Target, a DWNN domain-containing protein from asterids: MSIRFKFRSSVNFDTIEIDGGNPSISVSQLRSKILQQNNLKGVCHKDFDLVFFDHLTGQEYDDEEFRIPSGSSVIIKRVPAEPVPSPM

Starting binder, a nanobody: EVQLVESGGGLVQAGGSLRLSCAASGFISGFTPITWYRQAPGKEREWVAAILSYGELVYADSVKGRFTISRDNSKNTVYLQMNSLKPEDTAVYYCNVIIIRPGERPRQYWGQGTQVTVSS

Predicted complex (target, then binder):
Amino acid sequence: MSIRFKFRSSVNFDTIEIDGGNPSISVSQLRSKILQQNNLKGVCHKDFDLVFFDHLTGQEYDDEEFRIPSGSSVIIKRVPAEPVPSPM
Amino acid sequence: EVQLVESGGGLVQAGGSLRLSCAASGFISGFTPITWYRQAPGKEREWVAAILSYGELVYADSVKGRFTISRDNSKNTVYLQMNSLKPEDTAVYYCNVIIIRPGERPRQYWGQGTQVTVSS
Repeated sequence: MSIRFKFRSSVNFDTIEIDGGNPSISVSQLRSKILQQNNLKGVCHKDFDLVFFDHLTGQEYDDEEFRIPSGSSVIIKRVPAEPVPSPM
Repeated sequence: EVQLVESGGGLVQAGGSLRLSCAASGFISGFTPITWYRQAPGKEREWVAAILSYGELVYADSVKGRFTISRDNSKNTVYLQMNSLKPEDTAVYYCNVIIIRPGERPRQYWGQGTQVTVSS
């Protein structure tokens, strides 16, 4: 069970495996795996955030709990990180 | 708009069988992926069996050979036949439907769940 993905600037899709043979992966889980696999965990939320789109329909995956089905192709955009509010 | 209603749960002794149904209101195409999940008390929801977009059937290792997923498109219903039930199969069982179409936000639907209790 896998998801194909690419960053919008790339020409080729890569593949990421879904753990446990699961037929789907949540948007939040996919985000974590993409950041880990591409060594981006240290820079996420500082320099940029990731936004996911379905390649076939072009629709944004804006619900972190939505489950993306295995075999989907996902386009990833980098967007400017939102400012983090100060505690005080 | 889709509503899902699970039924067929109940109390059964270990080694017994149950058949769960997931009836959908509203249109679901034959290419819509459908997954059964279960959630036991204090545990995370886990997948059990699914019909993928092109009809492929997949099962979690813990249920392979005991559970069978099927669908009847004429009744807009998905079934889970559960045989050789074990106490560890005790959970609330949910069906999930995922719809991705051009021009529409990706959508998923969950039923309210049906309780399965397997006594030793």

The target site includes Met1, Gly21 to Ser24, and a stretch from Asp54 to Ser72. The nanobody meets it with framework residues and its three binding loops, CDR1 to CDR3. Numbering is sequential along each chain, not by an antibody scheme.

All structures and binding changes here are computed, not measured. Each mutant carries one swap and is compared with the parent, the best design so far.

## Mutant 1

Q: Does the I100L mutant hold the target more tightly?

A: Yes, by prediction. In CDR3, Leu100 keeps isoleucine's contacts with target Thr57, Phe66 and Pro69 but gives up Asp54 and Tyr61. Binder Gly103 gains a backbone-to-backbone hydrogen bond with Thr57, and binder Tyr37 and Gln108 add contacts with target Arg67. Leucine may let the loop settle better. The swap is carried forward.

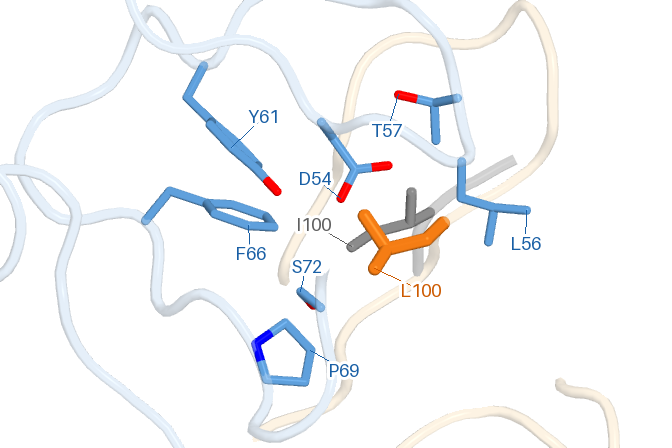
I100L, with the old side chain gray, the new one orange, and target residues including Thr57, Phe66 and Pro69 blue. These views use one predicted model apiece and draw its polar contacts as dashes; the text goes by what most predictions agree on, which may be fewer bonds.

## Mutant 2

Q: Does P102L make the binder less effective?

A: Yes, predicted binding weakens. Leu102 rests against target Thr57, which the CDR3 proline only grazes, but binder Leu100 and Gly103 both lose their hold on that threonine. This looks like a poor trade.

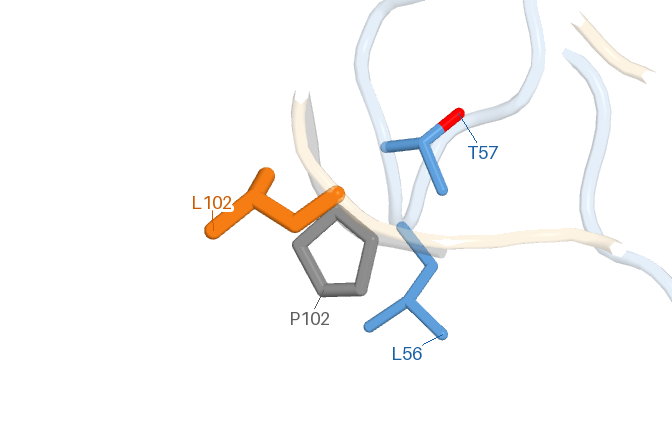
P102L beside target Leu56 and Thr57.

## Mutant 3

Q: Will P33S let the binder engage more strongly?

A: Yes, more strongly in the model. In CDR1, serine only brushes target Pro69, where proline sits snugly, but binder Thr32 takes up that contact. Binder Ile98 leaves target Arg67, and binder Gln108 loses its hydrogen bond to target Glu65. Removing a rigid proline may help CDR1 adjust. This becomes the parent.

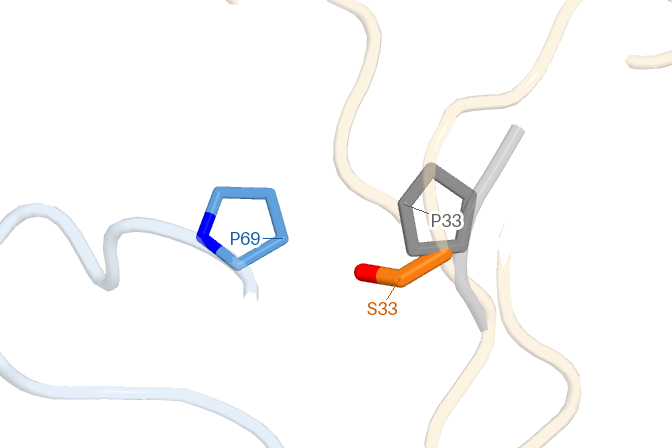
P33S beside target Pro69.

## Mutant 4

Q: If F31R is introduced, what happens to binding?

A: Predicted binding decreases. Phe31 in CDR1 has no steady partner, whereas arginine reaches target Leu56. Binder Ser33 replaces Thr32 against target Pro69, and binder Leu100 loses target Phe66. Those losses may outweigh the gains.

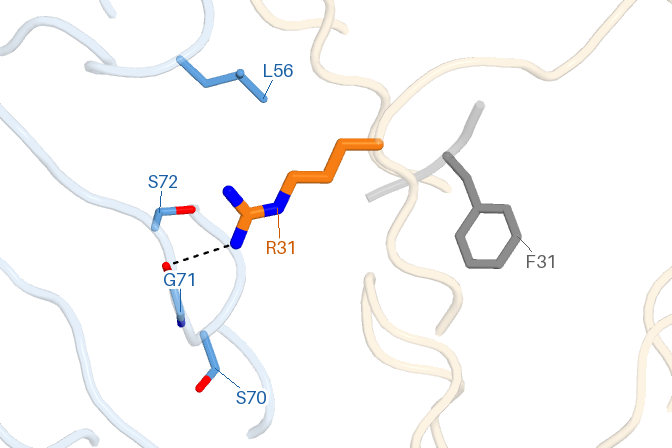
F31R near target Leu56 and Ser72, with the old binder overlaid on the new pose.

## Mutant 5

Q: Would you keep the P102W mutant or drop it?

A: Drop it; modelled binding suffers. In this parent, Pro102 lies against target Leu56. Tryptophan only skims Leu56 and Thr57, so its large ring apparently finds nowhere to settle.

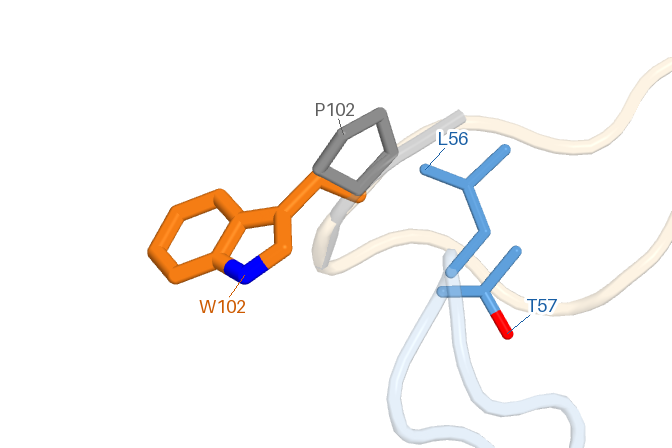
P102W beside target Leu56 and Thr57.

## Mutant 6

Q: Does the P106A mutant grip the target more tightly?

A: Seemingly not; its predicted grip loosens sharply. Pro106 in CDR3 nestles against target Tyr61 and Phe66, while alanine retains only Phe66. Proline rings pair well with aromatics and stiffen loops, and both roles may matter here.

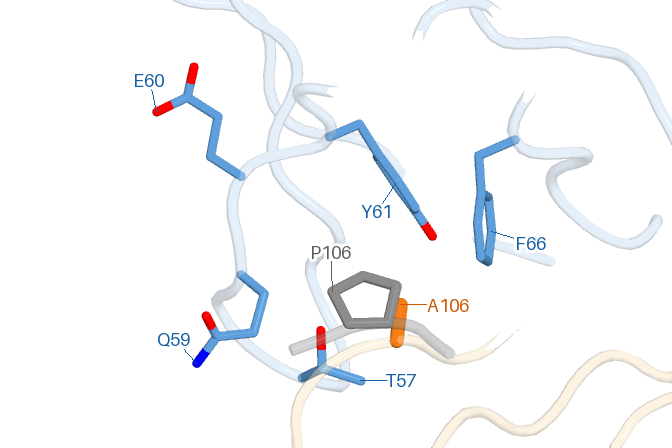
P106A near target Tyr61 and Phe66.

## Mutant 7

Q: Does G103P render the binder less effective?

A: Yes, far less effective by prediction. The backbone hydrogen bond to target Thr57 disappears, as do binder Leu100's contact with Thr57 and the salt bridge from binder Arg105 to target Asp62. Proline lacks an amide hydrogen and restricts the backbone, either of which could upset this part of CDR3.

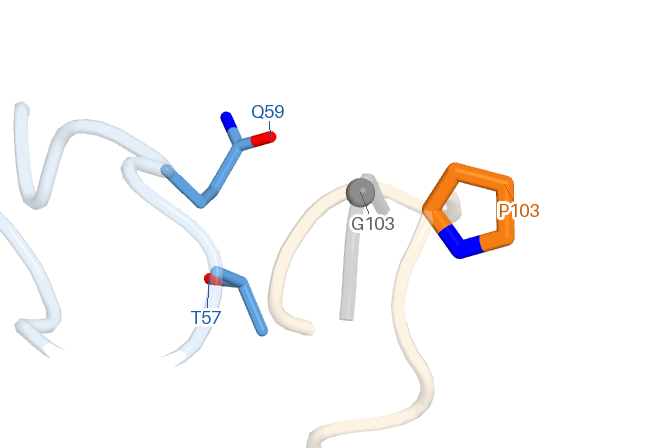
G103P beside target Thr57 and Gln59.

## Mutant 8

Q: Will I98L let the binder engage more strongly?

A: No, much less strongly in the model. Ile98 in CDR3 sits against target Phe66 and Pro69. Leucine keeps both and adds Arg67, so the contacts do not explain the drop.

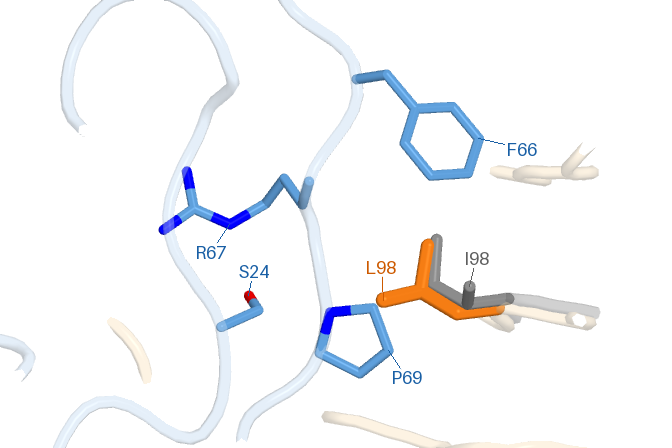
I98L near target Phe66, Arg67 and Pro69.

## Mutant 9

Q: Suppose I98M goes in instead. What happens to binding?

A: Predicted binding falls steeply. The model cannot place this mutant reliably, so its contacts are uncertain. Together with I98L, it suggests that isoleucine's shape, branched close to the backbone, matters beyond being hydrophobic.

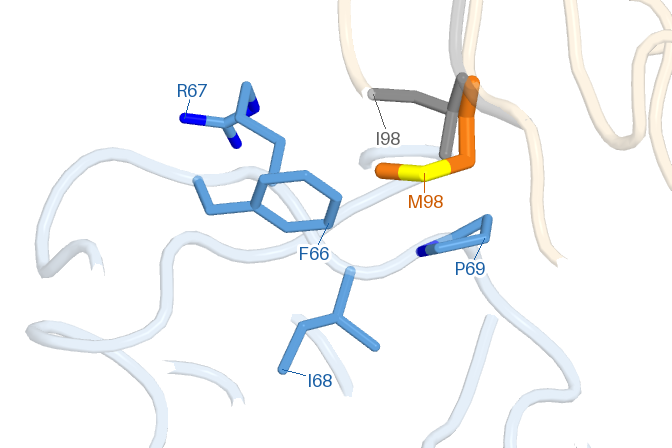
I98M near target Phe66, Arg67, Ile68 and Pro69.

## Mutant 10

Q: Is L100R a swap to keep or drop?

A: Drop it; computed binding suffers badly. Arg100 forms a salt bridge with target Asp54, hydrogen-bonds to Ser72 and touches Leu56 and Pro69, but abandons Thr57 and Phe66. The new polar links apparently cannot replace leucine's fit, perhaps because drawing a charge out of water is costly.

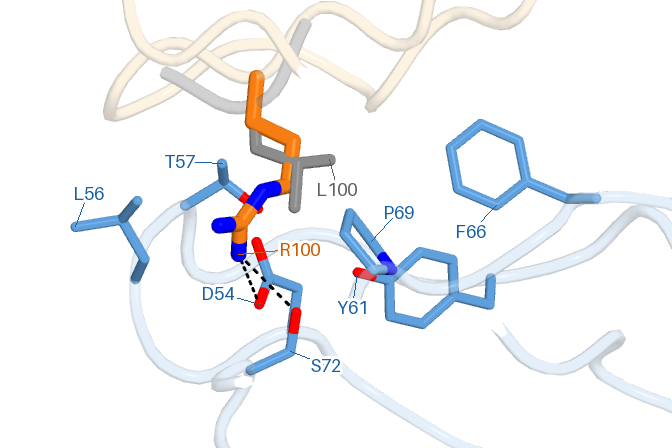
L100R among target Asp54, Leu56, Phe66, Pro69 and Ser72.

## Mutant 11

Q: Does the R107G mutant hold on more tightly?

A: Seemingly not; its predicted grip stays similar. Both residues merely graze target Phe66, suggesting that this CDR3 side chain contributes little. The parent stays.

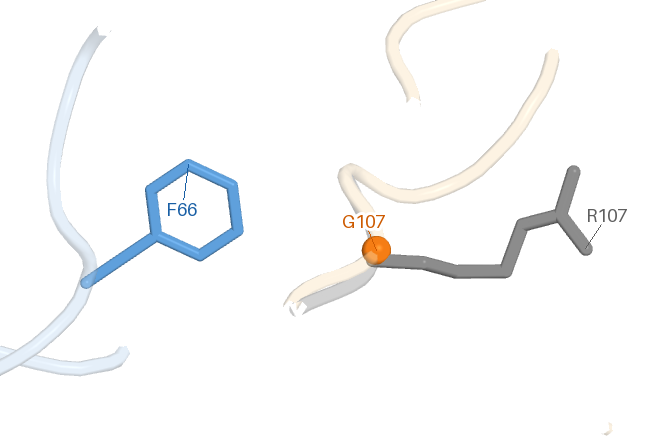
R107G beside target Phe66.

## Mutant 12

Q: Does G103N make the binder less effective?

A: No, it is modelled as about equally effective, and the parent stays. Asparagine preserves the backbone hydrogen bond with target Thr57 that proline loses. That bond seems to matter more than glycine itself.

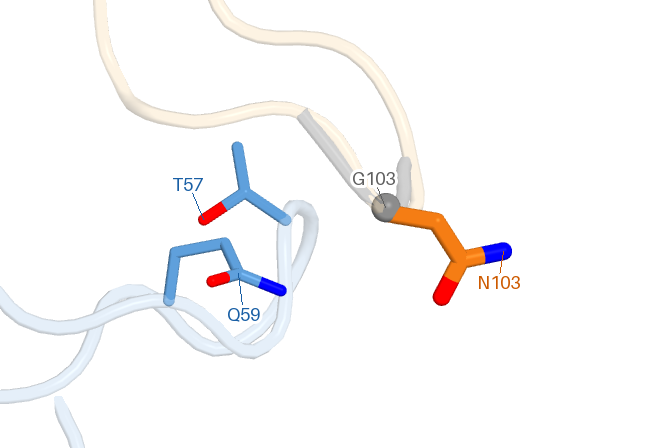
G103N beside target Thr57 and Gln59.

## Mutant 13

Q: Will R101F let the binder engage more strongly?

A: No, about as strongly by prediction. Charged or aromatic, this CDR3 residue hardly meets target Thr57, which probably explains the tolerance. The swap is not kept.

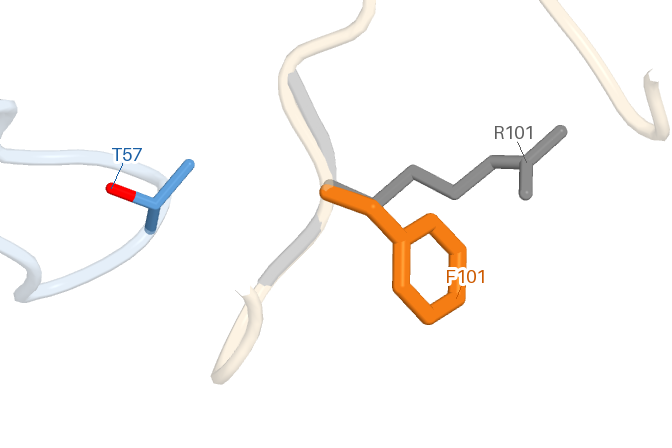
R101F beside target Thr57.

## Mutant 14

Q: What happens to binding if L100I restores the starting residue?

A: Predicted binding decreases greatly. Isoleucine keeps target Phe66 and Pro69 but trades Thr57 for Tyr61, and binder Gly103 loses its hydrogen bond to Thr57. This mirrors the first mutant, supporting the idea that leucine positions the loop for that bond.

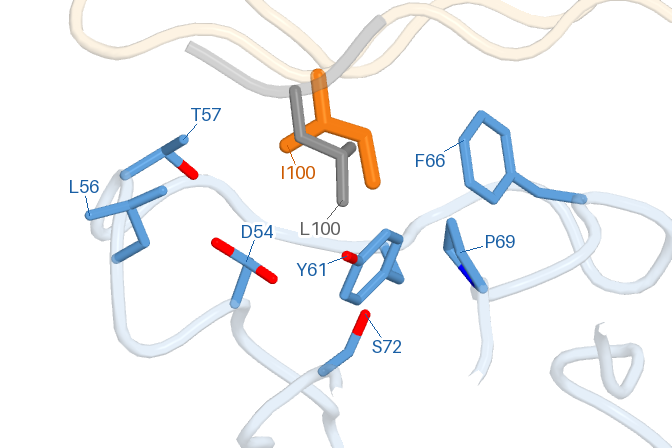
L100I among target Thr57, Tyr61, Phe66 and Pro69.

## Mutant 15

Q: Would you keep the S33L mutant or drop it?

A: Keep it; predicted binding improves. Where serine scarcely reaches target Pro69, leucine spans both Pro23 and Pro69. Covering these nonpolar rings plausibly outweighs the lost contact between binder Leu52 and target Met1. This becomes the parent.

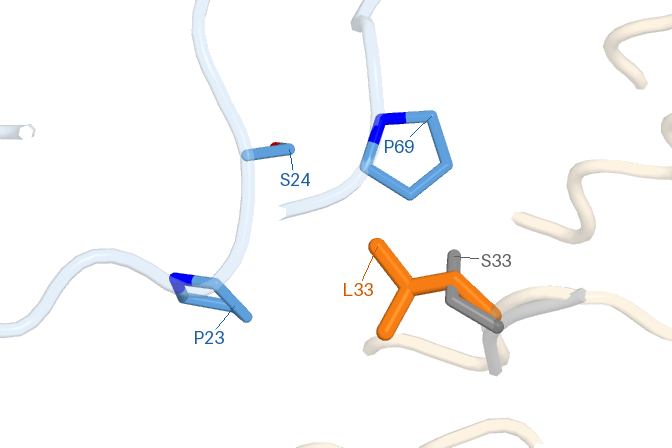
S33L near target Pro23, Ser24 and Pro69.

## Mutant 16

Q: Does the P102Q mutant hold the target more tightly?

A: Seemingly not; its computed grip is similar, so the parent stays. Glutamine gives up proline's packing against target Leu56 and only brushes Leu56 and Thr57. Tryptophan does likewise in an earlier parent yet fares worse, so contacts alone do not separate them.

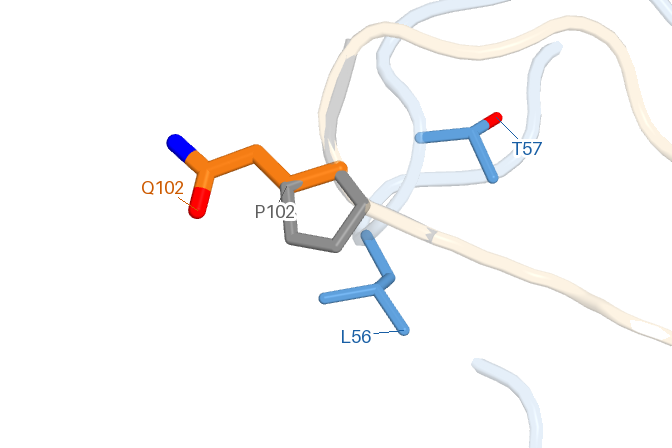
P102Q beside target Leu56 and Thr57.

## Mutant 17

Q: Does E104P render the binder less effective?

A: Yes, much less effective in the model. Glu104 in CDR3 lightly touches target Thr57 and Gln59. Proline gains a backbone hydrogen bond to Gln59, but binder Leu100 loses target Thr57 and Phe66, and binder Thr32 loses target Pro69. The rigid ring may distort the loop's fit.

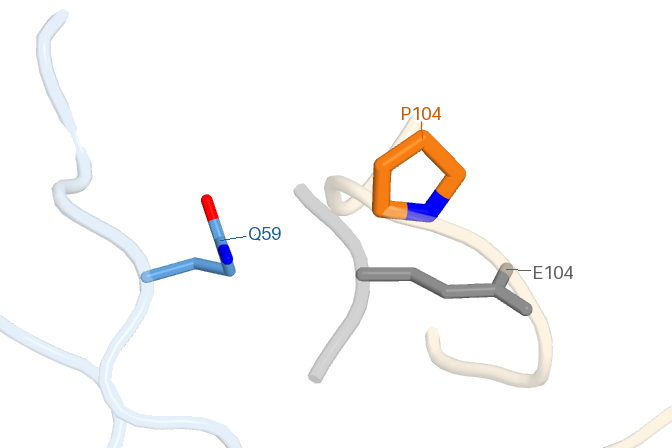
E104P beside target Gln59.

## Mutant 18

Q: Will L33Y let the binder engage more strongly?

A: No, less strongly by prediction. Tyrosine retains target Pro69 but loses Pro23, and binder Thr32 slips off Pro69. A flat ring probably fits between the prolines less well than leucine does.

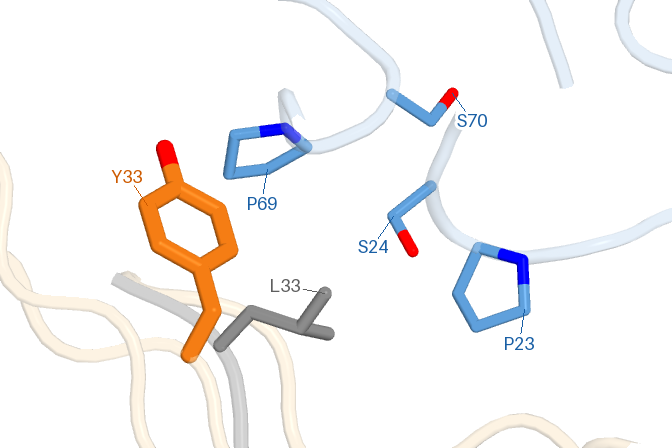
L33Y near target Pro23 and Pro69.

## The resulting design

The best design carries I100L and P33L, the latter reached through serine. It is predicted to bind far better than the start, with a confidently modelled interface.

Final sequence: EVQLVESGGGLVQAGGSLRLSCAASGFISGFTLITWYRQAPGKEREWVAAILSYGELVYADSVKGRFTISRDNSKNTVYLQMNSLKPEDTAVYYCNVIILRPGERPRQYWGQGTQVTVSS

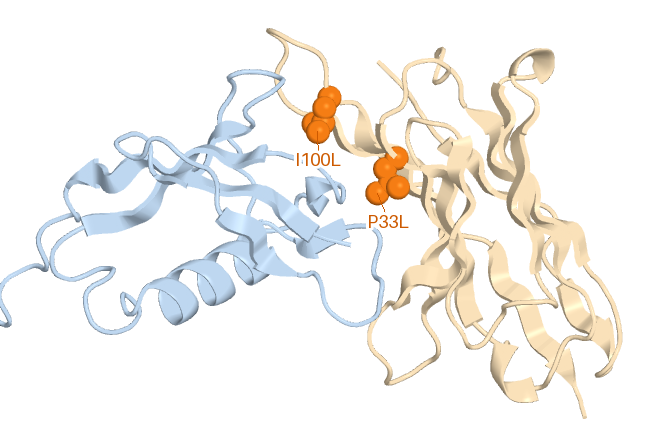
The final complex, with the target pale blue, the binder pale orange and the changed side chains as orange spheres.

The predictions favor closely fitting aliphatic side chains around target Pro69: binder Leu33 reaching across to target Pro23, with binder Ile98 and Leu100 also covering target Phe66. Shape matters, since leucine and isoleucine are not interchangeable at 98 or 100. They also favor binder Pro106 against target Tyr61 and Phe66, and glycine or asparagine at 103 for the backbone bond to target Thr57. Framework Tyr37 and Trp47 add contacts but remain untested.

Binder positions 101 and 107 tolerate the swaps tried. The predictions argue against proline at 103 or 104, arginine at 31 or 100, methionine at 98, tyrosine at 33, and bulky hydrophobic residues at 102.